Scientist: The target is a GNAT family N-acetyltransferase from Enterobacterales: MPVRLATETDAAALIALDSVAQHEPPRAAQIRTWCGQGICYLAEEQGVVMGYGVLHYHFFGCGFIEMLMIGERYRRRGVGQALIAALKSHCRHPKLFTSTNRSNLPMQRLLLNAGFVASGQIDNLDDGDPERVFFIPAR

The starting binder is a nanobody, numbered sequentially: EVQLVESGGGLVQPGRSLTLSCAASGFPVSLYKMGWYRQAPGKQRELVAAIIDDDTYYADSVKGRFTISRDNAKNSIYLQMNSLRPEDTALYYCAAGGYKGRAAYWGQGTQVTVSS

The predicted pose of the binder on its target:
Amino acid sequence: MPVRLATETDAAALIALDSVAQHEPPRAAQIRTWCGQGICYLAEEQGVVMGYGVLHYHFFGCGFIEMLMIGERYRRRGVGQALIAALKSHCRHPKLFTSTNRSNLPMQRLLLNAGFVASGQIDNLDDGDPERVFFIPAR
Amino acid sequence: EVQLVESGGGLVQPGRSLTLSCAASGFPVSLYKMGWYRQAPGKQRELVAAIIDDDTYYADSVKGRFTISRDNAKNSIYLQMNSLRPEDTALYYCAAGGYKGRAAYWGQGTQVTVSS
Repeated sequence: MPVRLATETDAAALIALDSVAQHEPPRAAQIRTWCGQGICYLAEEQGVVMGYGVLHYHFFGCGFIEMLMIGERYRRRGVGQALIAALKSHCRHPKLFTSTNRSNLPMQRLLLNAGFVASGQIDNLDDGDPERVFFIPAR
Repeated sequence: EVQLVESGGGLVQPGRSLTLSCAASGFPVSLYKMGWYRQAPGKQRELVAAIIDDDTYYADSVKGRFTISRDNAKNSIYLQMNSLRPEDTALYYCAAGGYKGRAAYWGQGTQVTVSS
């Protein structure tokens, strides 16, 4: 499955795919910013965008996947694994982190299947649903 | 405009059942992480149950007694609460979470009181 760097011309397609962006103007603006910063990667097949991921280095200087979004129609088709593999291969730091809520079982399974290991928990971000942190060596 | 409207709360005796409903407008429930939270007096709000796609999550305190479900045609989620206990007394909130499950939208809540 092809994964490539998104540009600003891709932002409209990513906004249409991202259900939060359709209802929150700050998220749509954030997607445009990520595309312009060159930190957003998208998975596509025959011109159809299926998901995207955002990689930055503002987590204690380590790589961090800020966003991993798979379109509802494209789940369980390897999109998440392809995005993770691409983000890992592009990570310039030897350590790569990400996080998700304890209740987000599908995302946790995706991360564990990709070789991430549990690396702590952050309380108080969402009431009663702690953020679990995950780690994988990228280099 | 996103709205979440809960209903079905009330006063019930221990051991009885209730079904809570949450009607959503302004977005399709199939595309969001949907959840039920509750807040008892003097306690922090806690996640009770969540549904993403076809995966469900339950807090340990309700597992086996509560069931979350989704009806895409009615754009609604439900919480079937069986074998209710006094400690289930709380204000119950429907919530919709964006990416990575953080709740972005909340209903006003429906009160459930379990008492003799």

Colleague: Every structure and outcome here comes from computation, with nothing measured.

Scientist: The first round makes binder substitutions P28→T and Y99→P. P28 grazes target H23, while Y99 rests against target M67, L68 and M107 and hydrogen-bonds to L68's backbone. True or false: the pair boosts predicted affinity.

Colleague: False; it stays about level, so the starting design remains the parent. T28 has no stable contact, while P99 meets target M69 and makes a backbone hydrogen bond to target N104, perhaps offsetting the lost tyrosine.

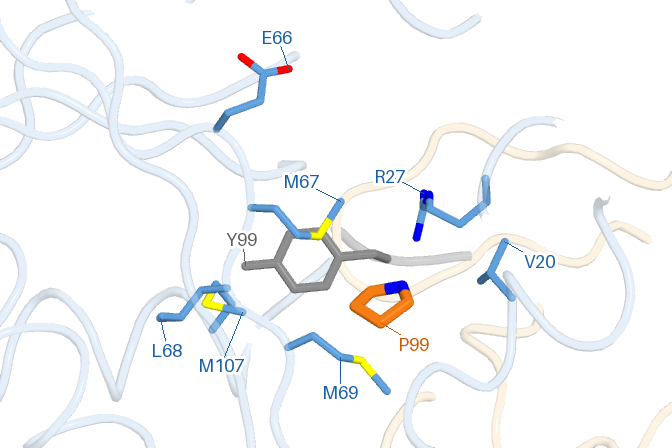
Y99→P, old side chain gray and new orange, with target residues including M67, L68 and M69 in blue. The close-ups each come from a single predicted structure, whose polar contacts are dashed; the text goes by what most predictions agree on, which may be fewer bonds.

Scientist: Next come K33→T and D53→W. K33 hydrogen-bonds to target S103 and pairs with target D129; D53 forms a salt bridge with target R75. Do you estimate stronger, weaker or preserved binding?

Colleague: Far weaker, by this estimate. The binder cannot be placed reliably, so its new contacts are unknown. Removing two charges that complement the target is a plausible cause.

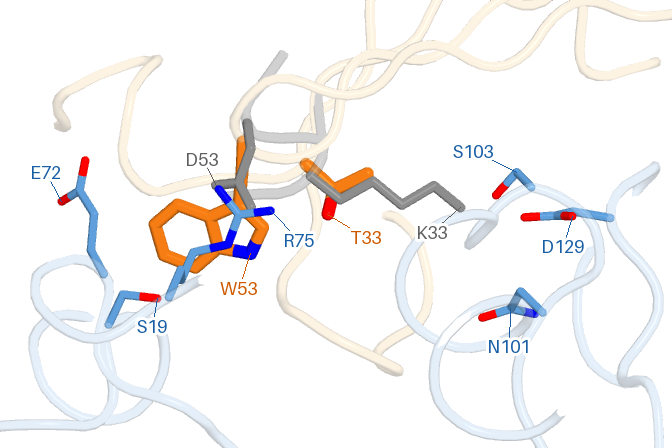
K33→T and D53→W, with target R75, S103 and D129.

Scientist: Y57 hydrogen-bonds to target R102 and touches target S103, and Y99 lies against target M67, L68 and M107. Does Y57→A with Y99→I gain or lose affinity?

Colleague: It loses predicted affinity. A57 touches target S103 and L105, while I99 makes only a backbone hydrogen bond to target N104. Losing either aromatic ring could be responsible.

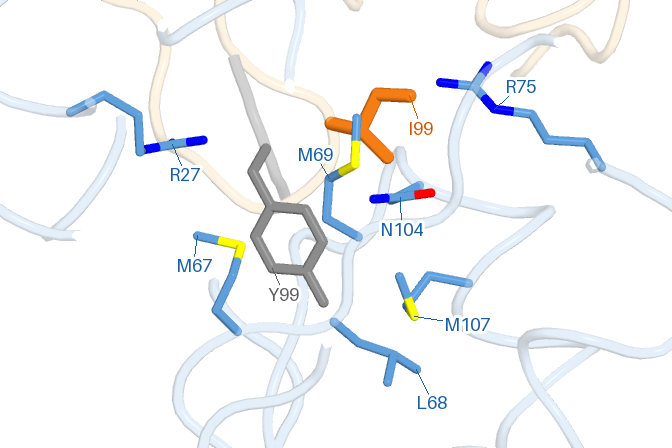
Y99→I, with target M67, L68, N104 and M107.

Scientist: D53 pairs with target R75, and Y57 contacts target R102 and S103. True or false: D53→E with Y57→F raises predicted affinity.

Colleague: True, it goes up, and this becomes the parent. E53 bridges to target R75 and R76 and touches target P106, while F57 lies against target R102 and S103 without the hydrogen bond. Glutamate's longer reach may suit this basic patch, though either substitution could be contributing.

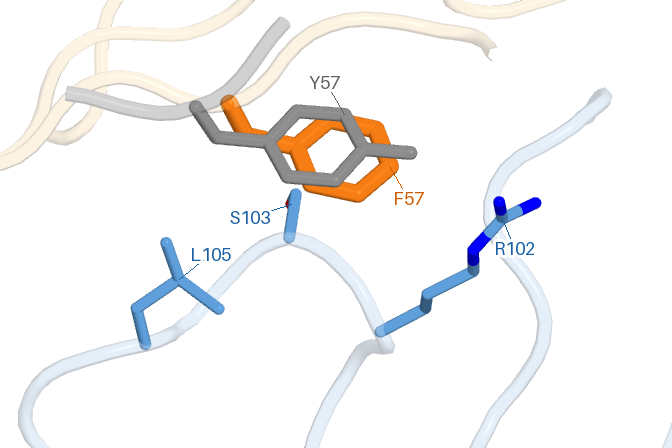
Y57→F, with target R102, S103 and L105.

Scientist: F57 sits on target R102 and S103, and Y99 now contacts target E66 and M67. What is your estimate for F57→Q with Y99→D?

Colleague: Predicted binding weakens sharply, and the binder docks differently. Q57 hydrogen-bonds to the backbone of target D127, and D99 only brushes target R27, M67 and N101. Trading two rings for polar groups probably sacrifices packing.

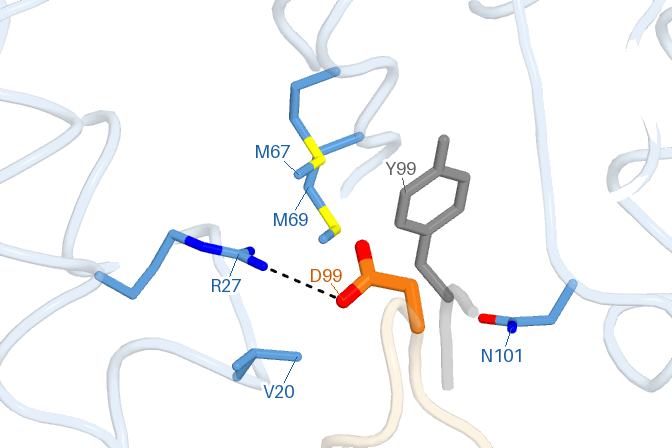
Y99→D, with the old binder overlaid on the new pose, near target R27, M67 and N101.

Scientist: E53 reaches target R75, R76 and P106, while G101 skims target N101 and D126. Tell me whether E53→D with G101→D gains or loses affinity.

Colleague: Neither; predicted affinity is about unchanged, and the parent stays. D53 keeps only the R75 bridge, D101 pairs with target R27, and binder Y99 gains a backbone hydrogen bond to target N104. Gains and losses may cancel.

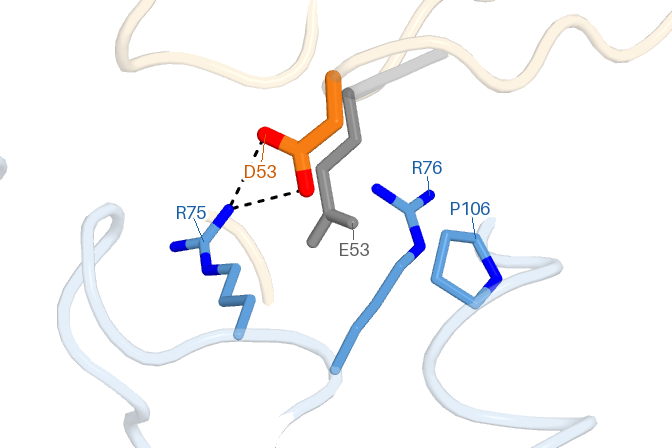
E53→D, with target R75, R76 and P106.

Scientist: Binder Y32 touches target V20, and binder R102 lies along target L125 and D126. True or false: Y32→E with R102→A improves predicted affinity.

Colleague: False; it goes down. E32 hydrogen-bonds to target H23, but A102 hardly reaches D126. The new bond probably cannot replace the packing of two large side chains.

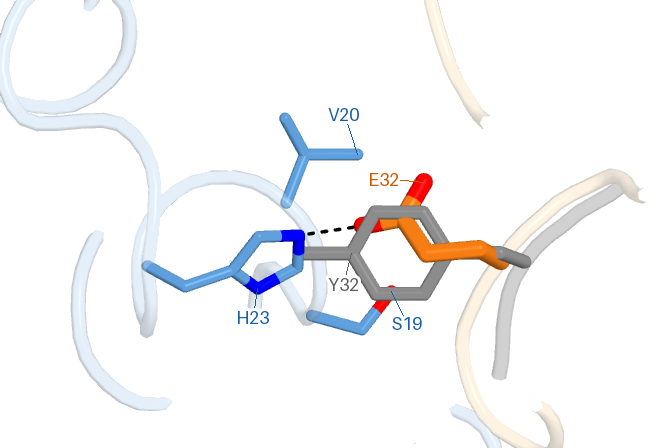
Y32→E, with target S19, V20 and H23.

Scientist: Binder S30 and A104 make no lasting contact with the target. Would S30→R with A104→K strengthen, weaken or preserve binding?

Colleague: Strengthen it, by this estimate, and both carry forward. R30 forms a salt bridge with target E72, and K104 with target E24. Long, positive side chains seem to recruit acidic residues that the short ones cannot reach.

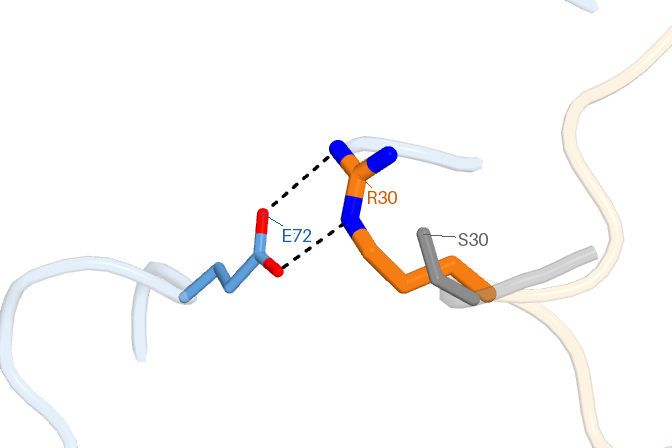
S30→R, with target E72.

Scientist: Binder L31 touches target S19 and E72, while G98 has no regular partner. Does L31→Y with G98→V gain or lose affinity?

Colleague: It gains predicted affinity and becomes the parent. Y31 rests on S19, and V98 meets target V20. Binder Y32 picks up target H23, although salt bridges to target D127 and R76 disappear. Valine plausibly supplies a hydrophobic contact that glycine cannot, but its share is not isolated.

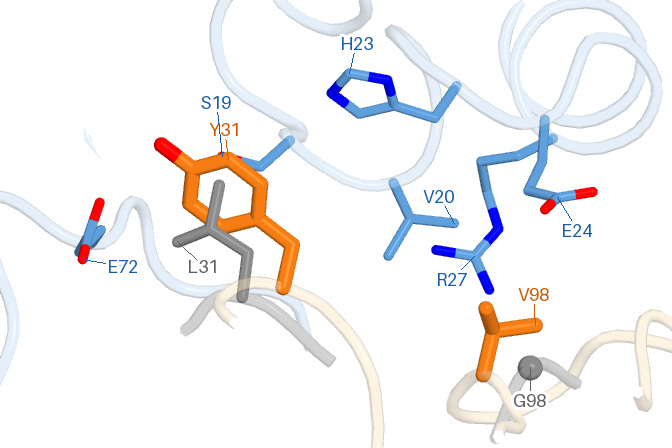
L31→Y and G98→V, with target S19, V20, H23 and E72.

Scientist: R30 pairs with target E72. Binder K100 touches target M67, hydrogen-bonds to target S99 and bridges to target E131. True or false: R30→H with K100→Y boosts predicted affinity.

Colleague: False; it falls steeply. H30 loses contact, and Y100 lies against target M67, L68, M69 and M107. That hydrophobic packing apparently cannot make up for two salt bridges and the bonds to S99.

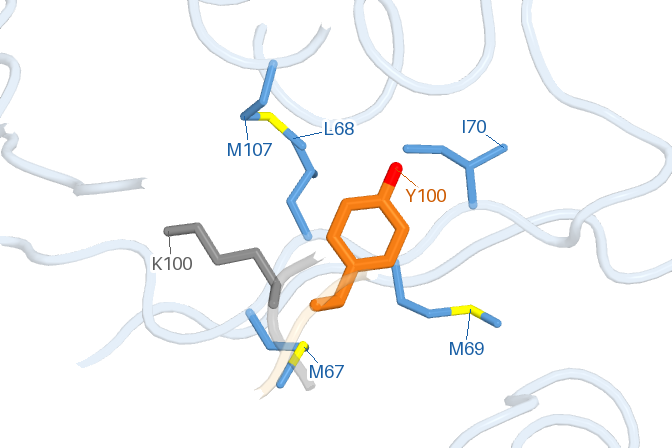
K100→Y, with the old binder overlaid on the new pose, near target M67, L68, M69 and M107.

Scientist: Y32 contacts target H23 and hydrogen-bonds to target E24. Y99 touches target M67 and M107 and bonds to target R27 and L68. Your best estimate for Y32→L with Y99→L?

Colleague: Much weaker predicted binding. L32 holds no contact, and L99 only grazes target R27 and N104. Leucine keeps hydrophobicity but lacks tyrosine's reach and hydroxyl, which may matter at either site.

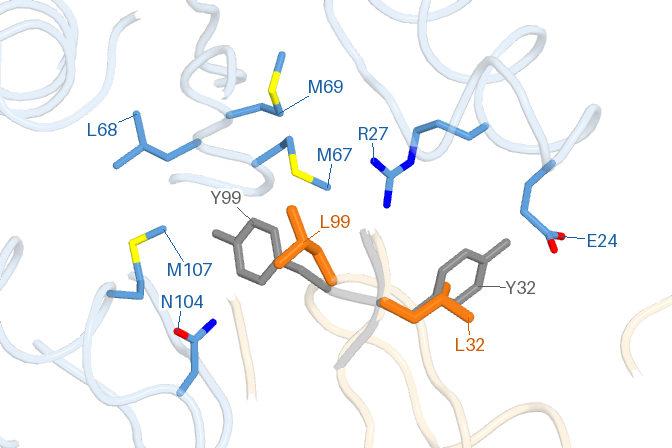
Y32→L and Y99→L, with target E24, R27, M67 and M107.

Scientist: P28 now rests against target H23, and R30 pairs with target E72. Does P28→L with R30→L gain or lose affinity?

Colleague: It loses a great deal, in the prediction. Neither leucine engages the target, and binder Y32 loses its packing against target H23 and E24. Salt bridges return elsewhere, but seemingly cannot compensate for this loosening of the first binding loop, CDR1.

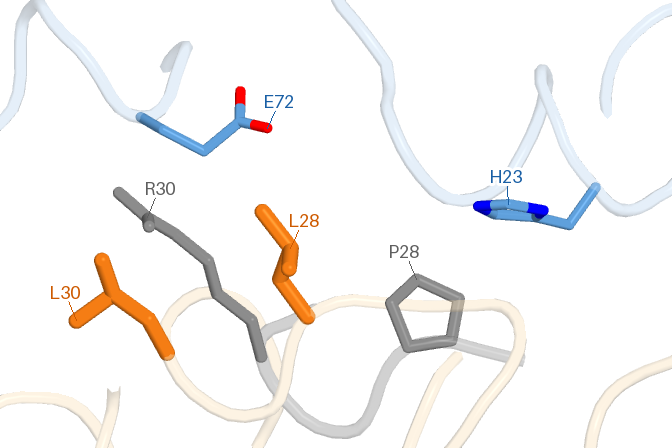
P28→L and R30→L, with target H23 and E72.

Scientist: Y31 touches target S19, and F57 covers target R102, S103 and L105. True or false: Y31→D with F57→Y raises predicted affinity.

Colleague: False; it stays roughly level, and the parent is kept. D31 still touches S19, though close to the like charge of target E72. Y57 hydrogen-bonds to target R102 and retains the other contacts. Both changes may be tolerated, or they may offset each other.

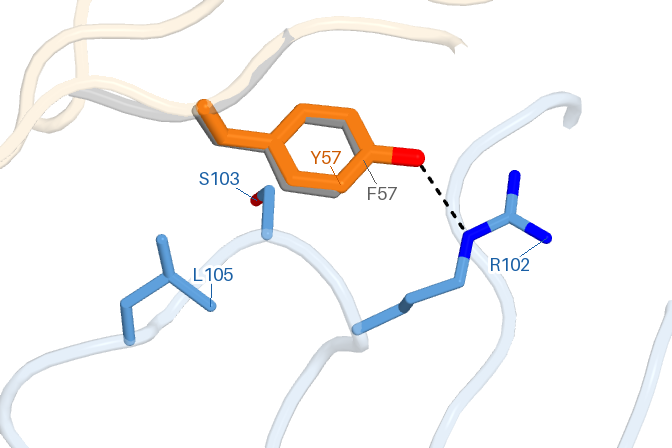
F57→Y, with target R102, S103 and L105.

Scientist: This round combines F57→Y, on that same patch, with V98→G, where the valine touches target V20. Is binding strengthened, weakened or preserved?

Colleague: Weakened, by this estimate. Y57 makes the same contacts as in the previous round, while G98 scarcely reaches V20 and binder Y32 loses target H23. That points toward the missing valine, without proving it.

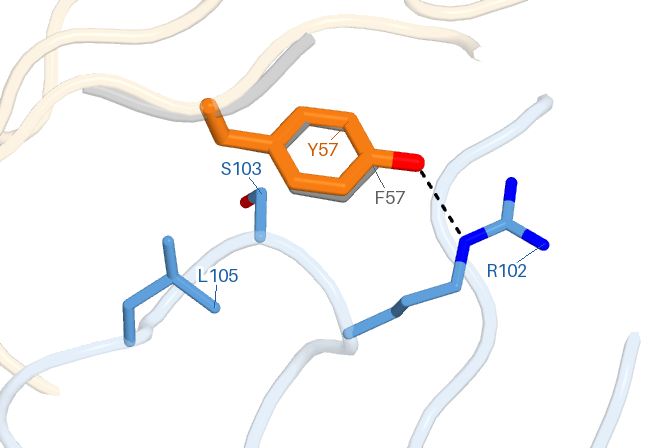
F57→Y, beside target R102, S103 and L105.

Scientist: P28 leans on target H23, and E53 contacts target R75 and P106. Tell me whether P28→T with E53→D gains or loses affinity.

Colleague: It loses heavily in predicted affinity. D53 keeps the R75 bridge, but binder T28 and Y32 both lose H23. Each substitution appears earlier in a neutral pair, so context seems to matter. Proline may count for more now that it sits against H23, which it only grazes in the starting design.

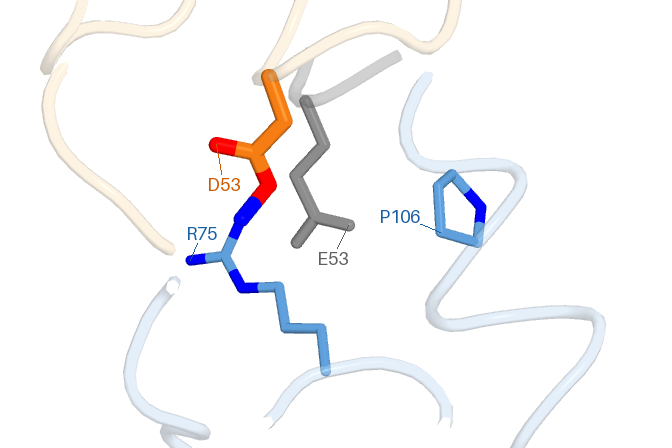
E53→D, with target R75 and P106.

Scientist: Y31 touches target S19, and binder Y105 both lies against and hydrogen-bonds to target E24. True or false: Y31→R with Y105→R boosts predicted affinity.

Colleague: False; it drops. R31 keeps S19 and bridges to target E72, and R105 bridges to E24, yet binder Y32 loses target H23. The new contacts look favorable and do not readily explain the decline.

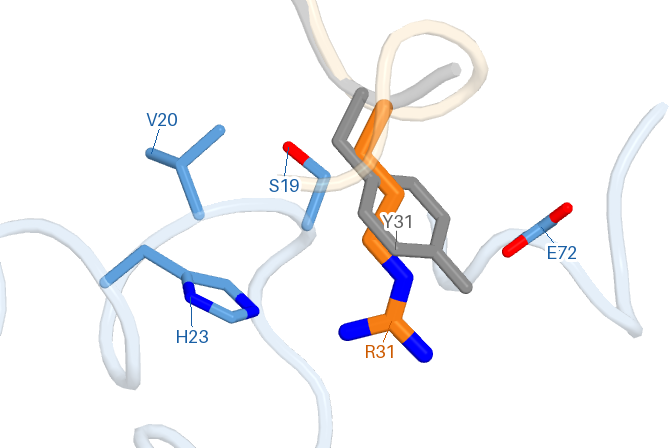
Y31→R, with target S19, V20, H23 and E72.

Scientist: V98 meets target V20, and K100 engages target M67, S99 and E131. How do you expect V98→W with K100→Y to affect binding?

Colleague: It weakens greatly, by this estimate. W98 touches target V20 and E24, while Y100 again lies among target M67, L68, M69 and M107. Losing the bonds to target S99 and E131 is a likely cost, and tryptophan's bulk may displace binder Y32, which loses packing.

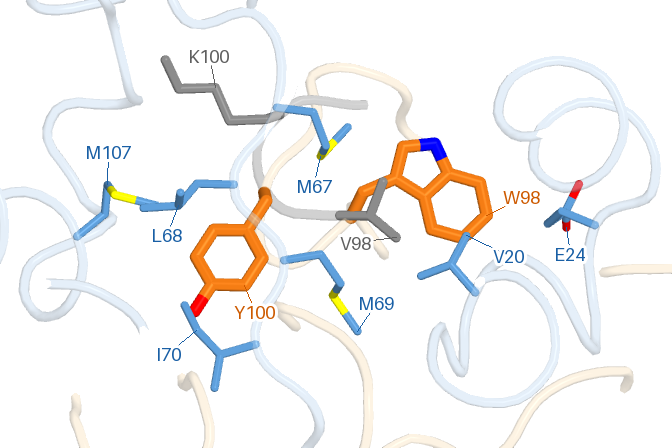
V98→W and K100→Y, with the old binder overlaid on the new pose, near target V20, E24, M67 and M107.

Scientist: E53 contacts target R75 and P106, and K100 has those same partners, target M67, S99 and E131. Does E53→D with K100→R gain or lose affinity?

Colleague: Neither; predicted affinity is about the same, so the parent stands. D53 retains the R75 bridge. R100 keeps lysine's partners and adds target F64 and E66, suggesting that either long, positive side chain fits here.

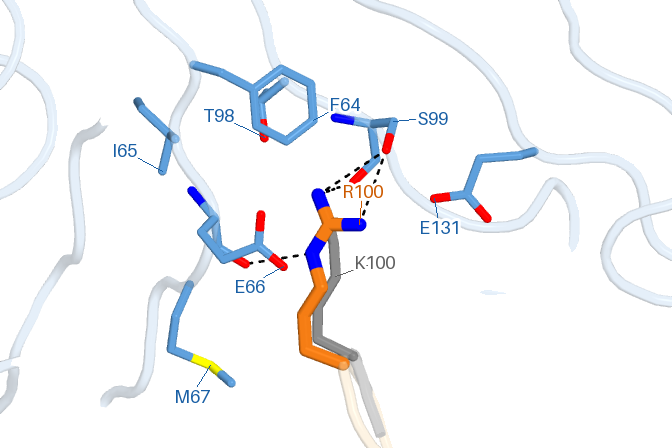
K100→R, with target F64, E66, M67, S99 and E131.

Scientist: Which design comes out best overall?

Colleague: The one carrying S30→R, L31→Y, D53→E, Y57→F, G98→V and A104→K. It is predicted to bind far better than the start, with a confidently modelled interface: EVQLVESGGGLVQPGRSLTLSCAASGFPVRYYKMGWYRQAPGKQRELVAAIIEDDTFYADSVKGRFTISRDNAKNSIYLQMNSLRPEDTALYYCAAGVYKGRAKYWGQGTQVTVSS

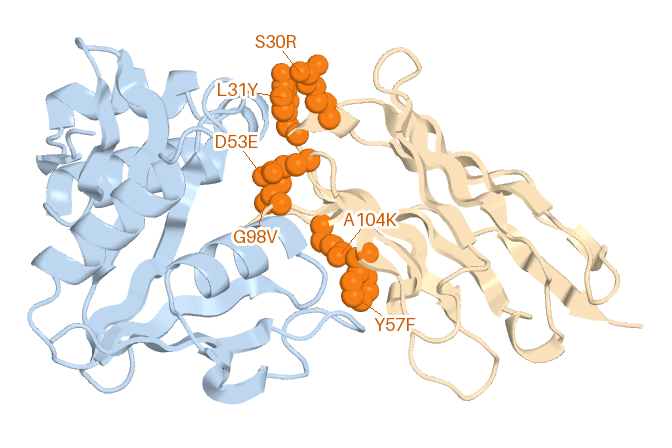
The final complex, target pale blue and binder pale orange, with side chains that differ from the start as orange spheres.

Scientist: What does this target want from a binder?

Colleague: The predictions favor complementary charges. Binder R30 faces target E72, K33 faces target D126 and D129, K104 ends up at target D126, and lysine or arginine at 100 reaches target E131. Acidic residues at binder 53 and 55 meet target R75 and R109.

They also favor close packing: binder P28, Y32 and Y105 around target H23 and E24, valine at 98 against target V20, and an aromatic ring at 57 over target R102, S103 and L105. Binder Y99 suits target M67 and M107, although proline is tolerated there in one early pair.

Because the substitutions come in pairs, individual blame is uncertain. Still, the predictions argue against removing the positive charges at binder 30, 33 or 100, shrinking the rings at 32 or 57, or loosening the hold on target H23, even when new contacts appear in exchange.